The surface this nanobody covers on a transglutaminase-like domain-containing protein from Morganellaceae is mostly helical, with exposed hydrophobic side chains bordered by charged residues and loops. All structures and outcomes described here are model predictions, and none comes from an experiment.

Target sequence: MVEIARKARFILDGLLARCEVTSTKGTCLYASLMLATMLNRGGYPTRIRGGDGDTDGGLFTSSSRHGHYWCEATADNTDFVVDLTADQFGFDAVIIKQANATDWPRYVPGCQDTVDLHVSLKLES

Starting nanobody: QLQLVESGGGLVQAGGSMRLSCAASRNIFFATMGWHRQAPGKQRELVAKIIFDFTNYADSVKGRFTISRDNTKNTVYLQMNSLKVEDTAVYYCAAKLLISGDTYWGQGTQVTVSS

Predicted structure:
């Protein structure tokens, strides 16, 4: 899992450099979709989670709430958050932690039907 | 493994417009899709590329050419407006898979701009 996440972040960094983009801001859904593809191929059942950072989930800090997308991957019957773009909020570039972990940032899943709709619209664009 | 087939080339008068299409044999969402061209006696050059919502153009075509994609049809387009004689070339579709890094090329389509 860790090696797949590191490889995915390396690919993302290369893409952003070639596009002359200096921040991961606005890339979280693309990054999560690529990561989910790689994790599923690697044998880690993975889905996209997300929230609006308001009334329907998101990435929460001790002082703020953010709209965000991330991966939820399963290994050994344990669910993990895997996130490649939390550095836009001042966290590590690659986060891997149990989905129920209480340390910041906290990942609060929003309505999955809403997330799935946004994914479908993005894949069809 | 990934096949690319260009279409839409031909003869056009200077100042005219033409649209090229590139059909991919499978999904292109995680691919950098591009158009390259090679004029007689010249090296192949990048014309335009697209990945997700990011696009890039050669300076010589900015404002005249537009790259776009339709992921539901696995197809990439190049809309060419205000064509010039110097745009005459064989145009190639290319795909670079984001995850594997593998690159694939189409066969090319001739575009001839007459004065």
């Amino acid at each position: 899992m860790v090696e797949i996440a590191r490889k995915a972040r390396f690919i993302l960094d290369g893409l952003l450099a070639r596009c002359e983009v200096t921040s991961t801001k606005g890339t979280c859904l693309y990054a999560s979709l690529m990561l989910a593809t790689m994790l599923n191929r690697g044998g880690y059942p993975t889905r996209i989670r997300g929230g609006d950072g308001d009334t329907d989930g998101g990435l929460f800090t001790s002082s703020s709430r953010h709209g965000h997308y991330w991966c939820e991957a399963t290994a050994d019957n344990t669910d993990f958050v895997v996130d490649l773009t939390a550095d836009q909020f001042g966290f590590d570039a690659v986060i891997i932690k149990q989905a129920n972990a209480t340390d910041w940032p906290r990942y609060v899943p929003g309505c999955q039907d809403t997330v799935d709709l946004h994914v479908s619209l993005k894949l069809e664009s | 493994q990934l096949q690319l087939v260009e279409s839409g080339g031909g003869l056009v008068q200077a100042g005219g417009s033409m649209r090229l299409s590139c059909a991919a044999s499978r999904n292109i969402f995680f691919a950098t899709m591009g158009w390259h061209r090679q004029a007689p006696g010249k090296q192949r050059e990048l014309v335009a590329k697209i990945i997700f919502d990011f696009t890039n153009y050669a300076d010589s075509v900015k404002g005249r050419f537009t790259i776009s994609r339709d992921n539901t049809k696995n197809t990439v387009y190049l809309q060419m407006n205000s064509l010039k004689v110097e745009d005459t070339a064989v145009y190639y579709c290319a795909a670079k898979l984001l995850i594997s890094g593998d690159t694939y090329w189409g066969q090319g389509t001739q575009v001839t701009v007459s004065s």

Numbering runs sequentially along each chain, and residues belong to the binder unless marked as the target's. Initially, F29 and F30 in CDR1 lie around target L33. In CDR2, I51 and F52 meet target L15, while D53 reaches target Y30 and K122. In CDR3, L98 and I99 rest against target M34. This design is the first running best, and each step is made on the running best and compared with it.

Step 1, F52→M + D53→F + L98→I, lowers predicted affinity. M52 keeps target Y30 but loses target L15, and I98 trades target I11 for Y30. F53 touches target G26, giving up the aspartate's hydrogen bond to target Y30 and salt bridge with target K122. That polar loss is a plausible cause, though the changes are not separated.

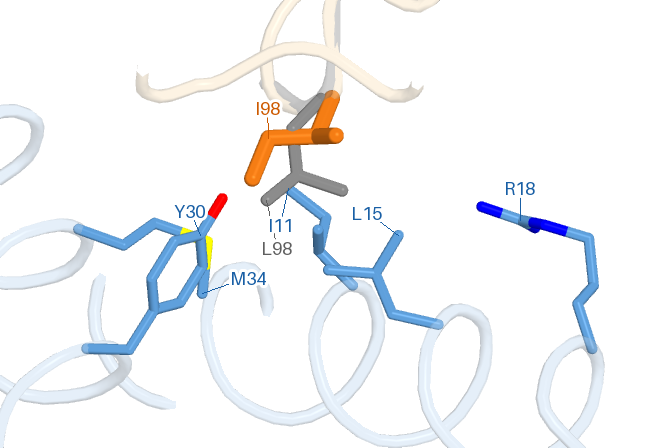
L98→I near target I11, L15, Y30 and M34, with the old side chain gray, the new one orange and target residues blue. The close-ups each come from a single predicted structure, whose polar contacts are dashed; the description keeps to bonds found in a majority of the models.

Step 2, T32→I + L98→P + S100→G, is predicted to be tolerated, with no clear gain, and is not kept. In CDR1, I32 reaches target L15, R18 and C19, where threonine had no lasting contact. The compact P98, however, leaves target M34 and only grazes target I11 and L15. Gains and losses may cancel.

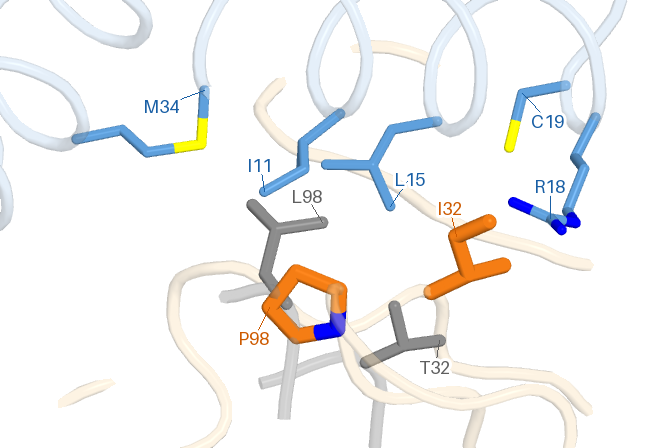
L98→P and T32→I with target I11, L15, R18, C19 and M34.

Step 3 makes N56→K, and predicted affinity stays about the same. The lysine in CDR2 forms a salt bridge with target E20, perhaps too exposed to water to add much. The running best stands.

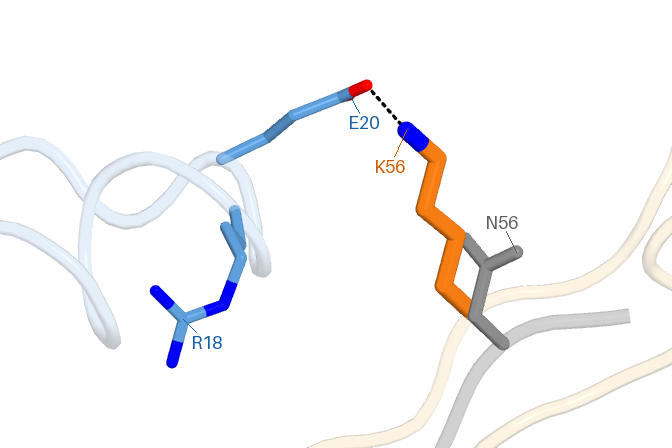
N56→K beside target R18 and E20.

With I51→F + D53→E + I99→F in step 4, the modelled interaction gets much weaker. The variant has no reliable placement, so its contacts cannot be read. All three side chains grow, which may crowd the surfaces at target L15, Y30 and M34 that the originals occupied.

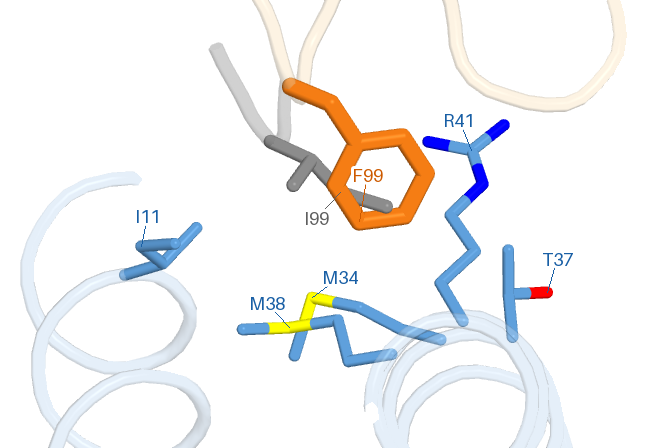
I99→F near target M34, T37 and M38.

Step 5, F29→V + D53→Y + L98→Y, is predicted to be severely damaging. The binding position is again uncertain. Valine lacks the ring that F29 lays against target Y30, L33, K122 and L123, Y53 has no negative charge for target K122, and Y98 adds bulk near target I11. Any of these could contribute.

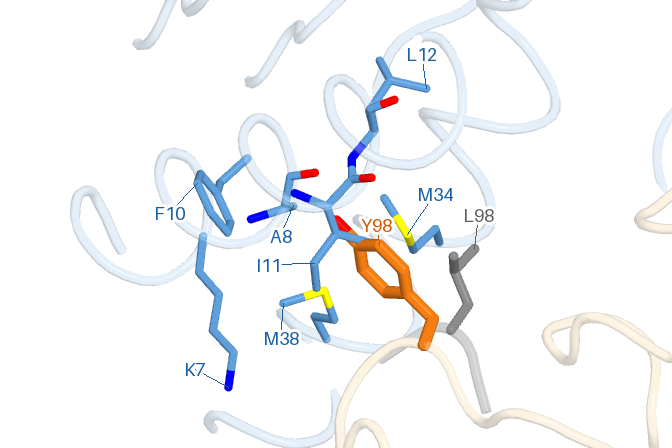
L98→Y, laid onto the earlier design's pose, near target I11, L12, M34 and M38.

In step 6, I51→L + I99→F + T103→D is far inferior by the score. L51 adds target C19 to its contact with target L15, F99 meets the same residues as isoleucine (target M34, T37 and M38), and position 103 in CDR3 remains without a steady partner. Although F52 and F54 lose some packing, the contacts do not readily explain so large a drop.

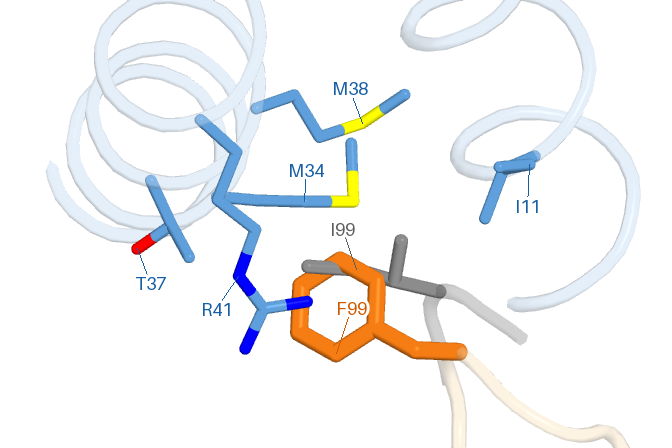
I99→F with target I11, M34, T37, M38 and R41.

Step 7 introduces F29→W + F52→W + L98→W, and predicted affinity decreases sharply. W29 and W98 retain the old partners, W52 exchanges target L15 for L12, and I99 comes away from target M34 and T37. The larger rings seem to displace their neighbors while gaining little themselves.

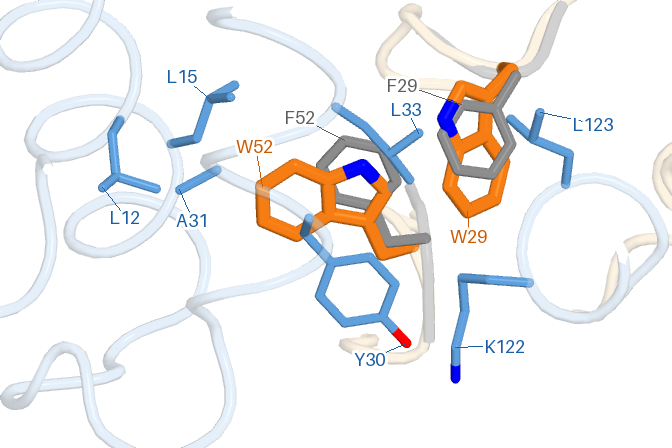
F29→W and F52→W among target L12, L15, Y30, L33, K122 and L123.

Step 8, S100→G alone, is computed to be unfavorable. Neither residue holds a steady contact from this CDR3 position. Elsewhere, T32 and K49 gain target R18, while I99 loses target M34 and T37 and F54 loses target C19. Glycine's flexibility may let the loop shift, at a net cost in this sequence.

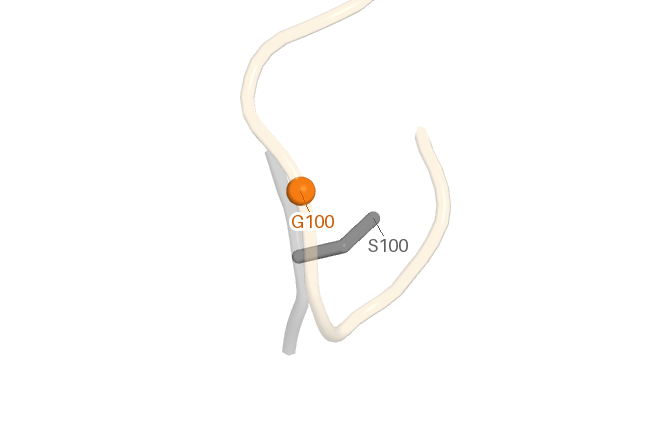
S100→G, with the old binder laid onto the new pose and no target residue close enough to draw.

Step 9 combines I51→L + L98→P + S100→G, and predicted affinity increases. All three changes enter the running best. Where isoleucine met only target L15, L51 also reaches target L16 and C19. P98 keeps target L15 but gives up target I11 and M34, and K49 hydrogen bonds to the backbone of target R18. Leucine branches farther from the backbone, which may suit this patch, and rigid proline may offset flexible glycine. Each change has already appeared in a discarded variant, so the combination seems to matter.

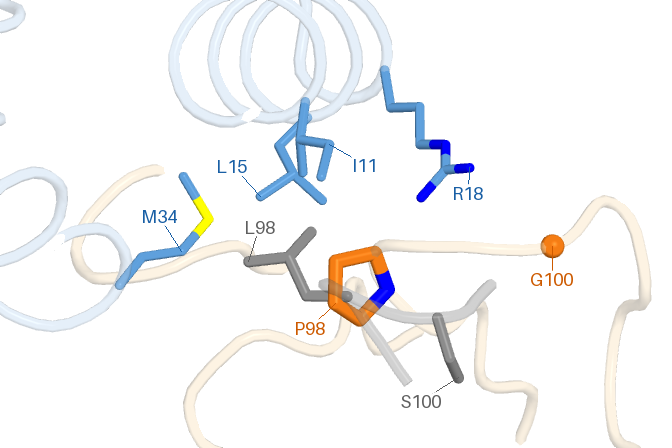
L98→P and S100→G near target I11, L15, R18 and M34.

Step 10, D53→S, makes the modelled interaction much weaker. The short, neutral serine only brushes target Y30, losing both the hydrogen bond to it and the salt bridge with target K122. Because the change comes alone, it is good evidence that the carboxylate anchors CDR2.

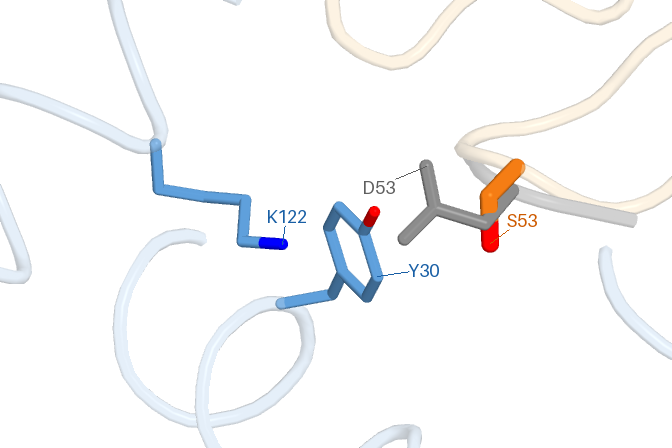
D53→S beside target Y30 and K122.

In step 11, F30→W + F52→P + K96→V is computed to be highly unfavorable. No dependable complex emerges. Tryptophan may crowd the site of F30 at target L33 and M34, while proline removes the ring against target Y30 and could distort CDR2. Any benefit from removing the positive charge of K96 near target R18 is hidden.

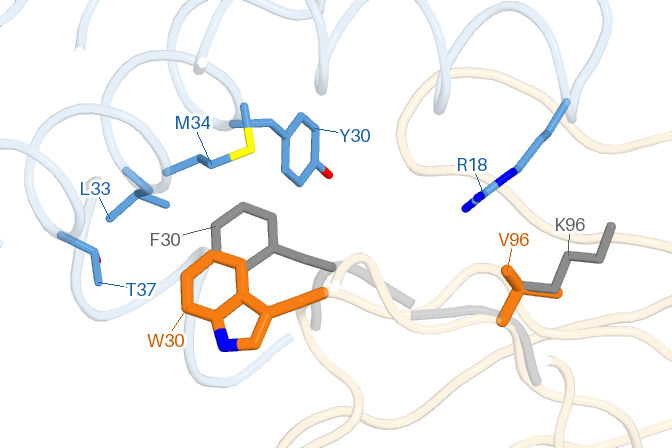
F30→W and K96→V, laid onto the earlier design's pose, near target R18, L33 and M34.

Step 12 makes I50→W, and predicted affinity decreases steeply. I50 in CDR2 only skims target C19, and tryptophan finds no steady partner. Nearby, F30 and L51 gain target Y30, but F29 loses it and L51 leaves target L16. The bulky ring probably acts indirectly, by rearranging the binding loops.

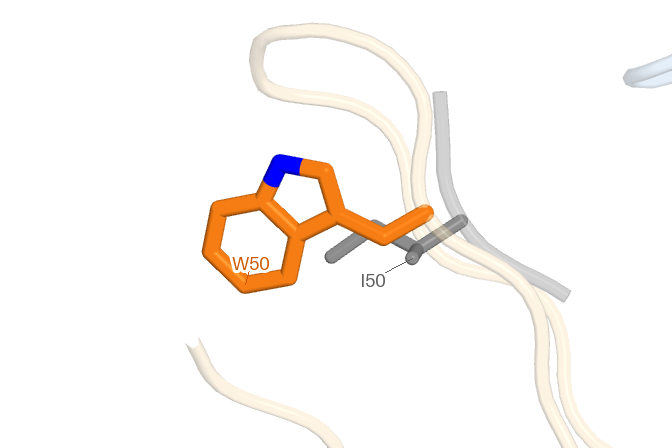
I50→W, with no target residue near enough to be shown.

Step 13, F30→D + L51→V + F52→V, is predicted to be very damaging. The binder cannot be placed with confidence, but chemistry suggests a reason. Aspartate brings a charge to nonpolar target L33 and M34, and the valines shorten side chains that reached target L15, L16, C19 and Y30.

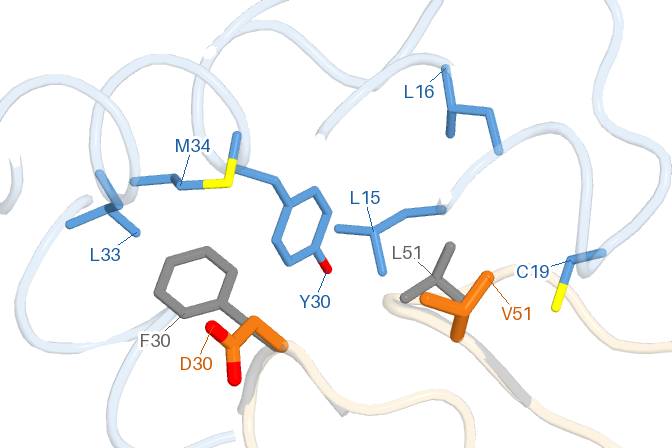
F30→D and L51→V, laid onto the earlier design's pose, with target L15, L16, C19, L33 and M34.

At step 14, N56→Y is inferior by the score. Asparagine lightly touches target C19 and E20, whereas tyrosine holds neither, and T32 loses target R18. An aromatic ring appears to find little to rest on beside this acidic loop.

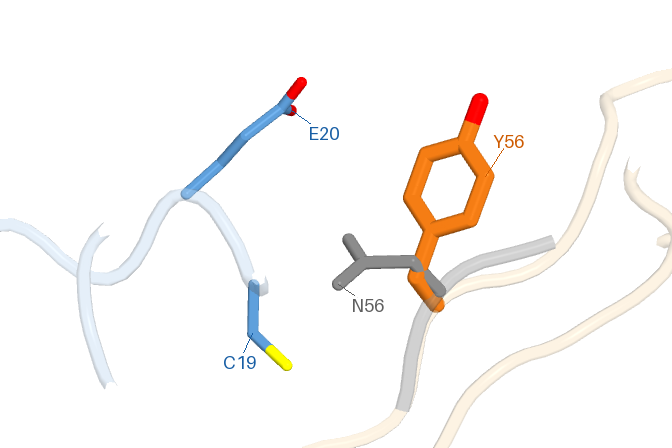
N56→Y near target C19 and E20.

Step 15 makes T32→I, and the modelled interaction gets stronger. Threonine met only target R18, while isoleucine also covers target L15 and C19. Replacing a hydroxyl with hydrocarbon likely fills out the hydrophobic patch shared with L51. F52 also gains target L12 and L16, and K96 eases away from the like charge of target R18. The change, whose value was not apparent in the combination of step 2, joins the running best.

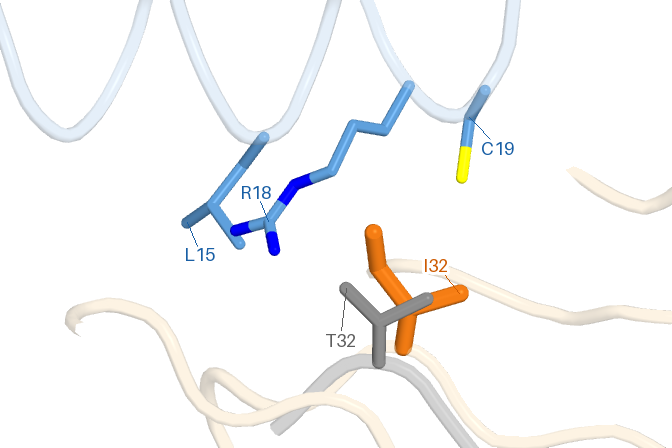
T32→I with target L15, R18 and C19.

Step 16, F30→L + F52→R + I99→L, is computed to be strongly unfavorable. There is no trustworthy structure to inspect. Arginine would put a charge where F52 lies among target L12, L16 and Y30, and L30 offers less surface to target L33 and M34, but neither can be singled out.

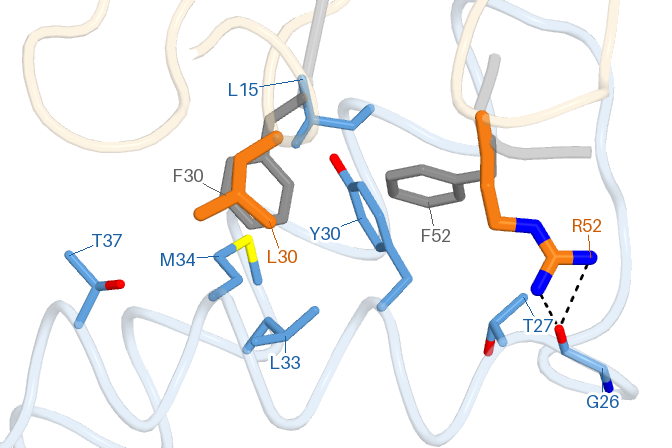
F30→L and F52→R near target L15, Y30, L33 and M34.

Step 17, N56→K + K96→S + I99→L, is predicted to be advantageous and becomes the running best. K56 lies against target E20, which now forms a salt bridge with K49. S96, like the lysine before it, only grazes target R18, and L99 keeps the contact with target I11. Adding positive charge near a glutamate while removing it near an arginine plausibly improves the electrostatic match. Still, N56→K alone made little difference earlier, so the credit belongs to the set.

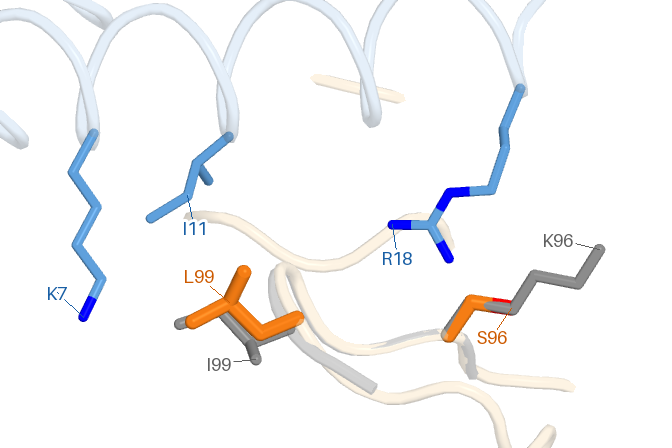
I99→L and K96→S near target K7, I11 and R18.

With F30→K + P98→E + L99→F in step 18, predicted affinity decreases greatly. The variant's placement is unresolved. Charges replace nonpolar residues facing target L33, M34 and L15, where shedding water is probably costly. Losing proline may also disturb the backbone hydrogen bond from position 98 to target R18, and F99 adds bulk at target I11.

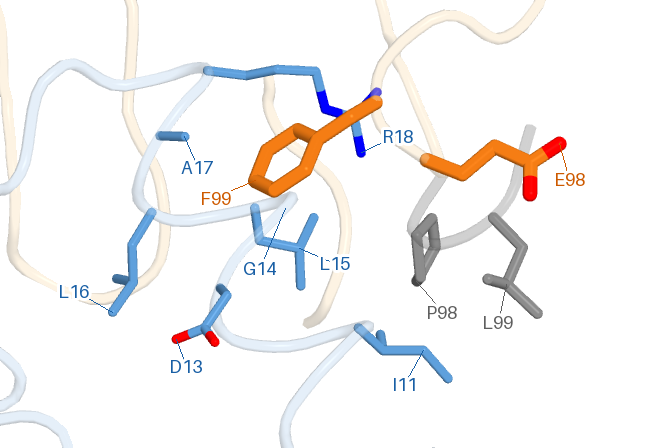
L99→F and P98→E, laid onto the earlier design's pose, near target I11, L15 and R18.

The overall best is the design from step 17, carrying T32→I + I51→L + N56→K + K96→S + L98→P + I99→L + S100→G. It is far superior to the start by the score, and its interface is predicted with confidence.

Final nanobody: QLQLVESGGGLVQAGGSMRLSCAASRNIFFAIMGWHRQAPGKQRELVAKILFDFTKYADSVKGRFTISRDNTKNTVYLQMNSLKVEDTAVYYCAASLPLGGDTYWGQGTQVTVSS

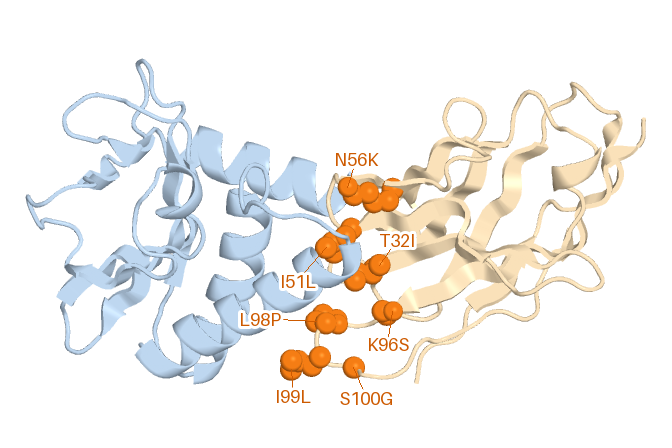
The whole final complex, with the target pale blue, the binder pale orange and side chains that differ from the start as orange spheres.

The predictions favor a binder that covers this target's helices with closely fitted hydrophobic side chains. That means isoleucine at 32 and leucine at 51 over target L15 and C19, with phenylalanines retained at 29, 30 and 52 around target Y30, L33 and M34, and at 54 against target V21 and T27. The clearest polar requirement is aspartate at 53, paired with target Y30 and K122.

Around that core, the favored design sets K49 and K56 by target E20 and a neutral S96 near target R18, which also hydrogen bonds to the CDR3 backbone. P98 and L99 cover target L15 and I11, although these CDR3 changes are supported only in combination.

The predictions argue against losing the carboxylate at 53, placing tryptophan at 50 or tyrosine at 56, and introducing glycine at 100 alone. With less certainty, because the changes came in groups, they also disfavor charges at 30, 52 or 98 and aromatic rings at 98 or 99.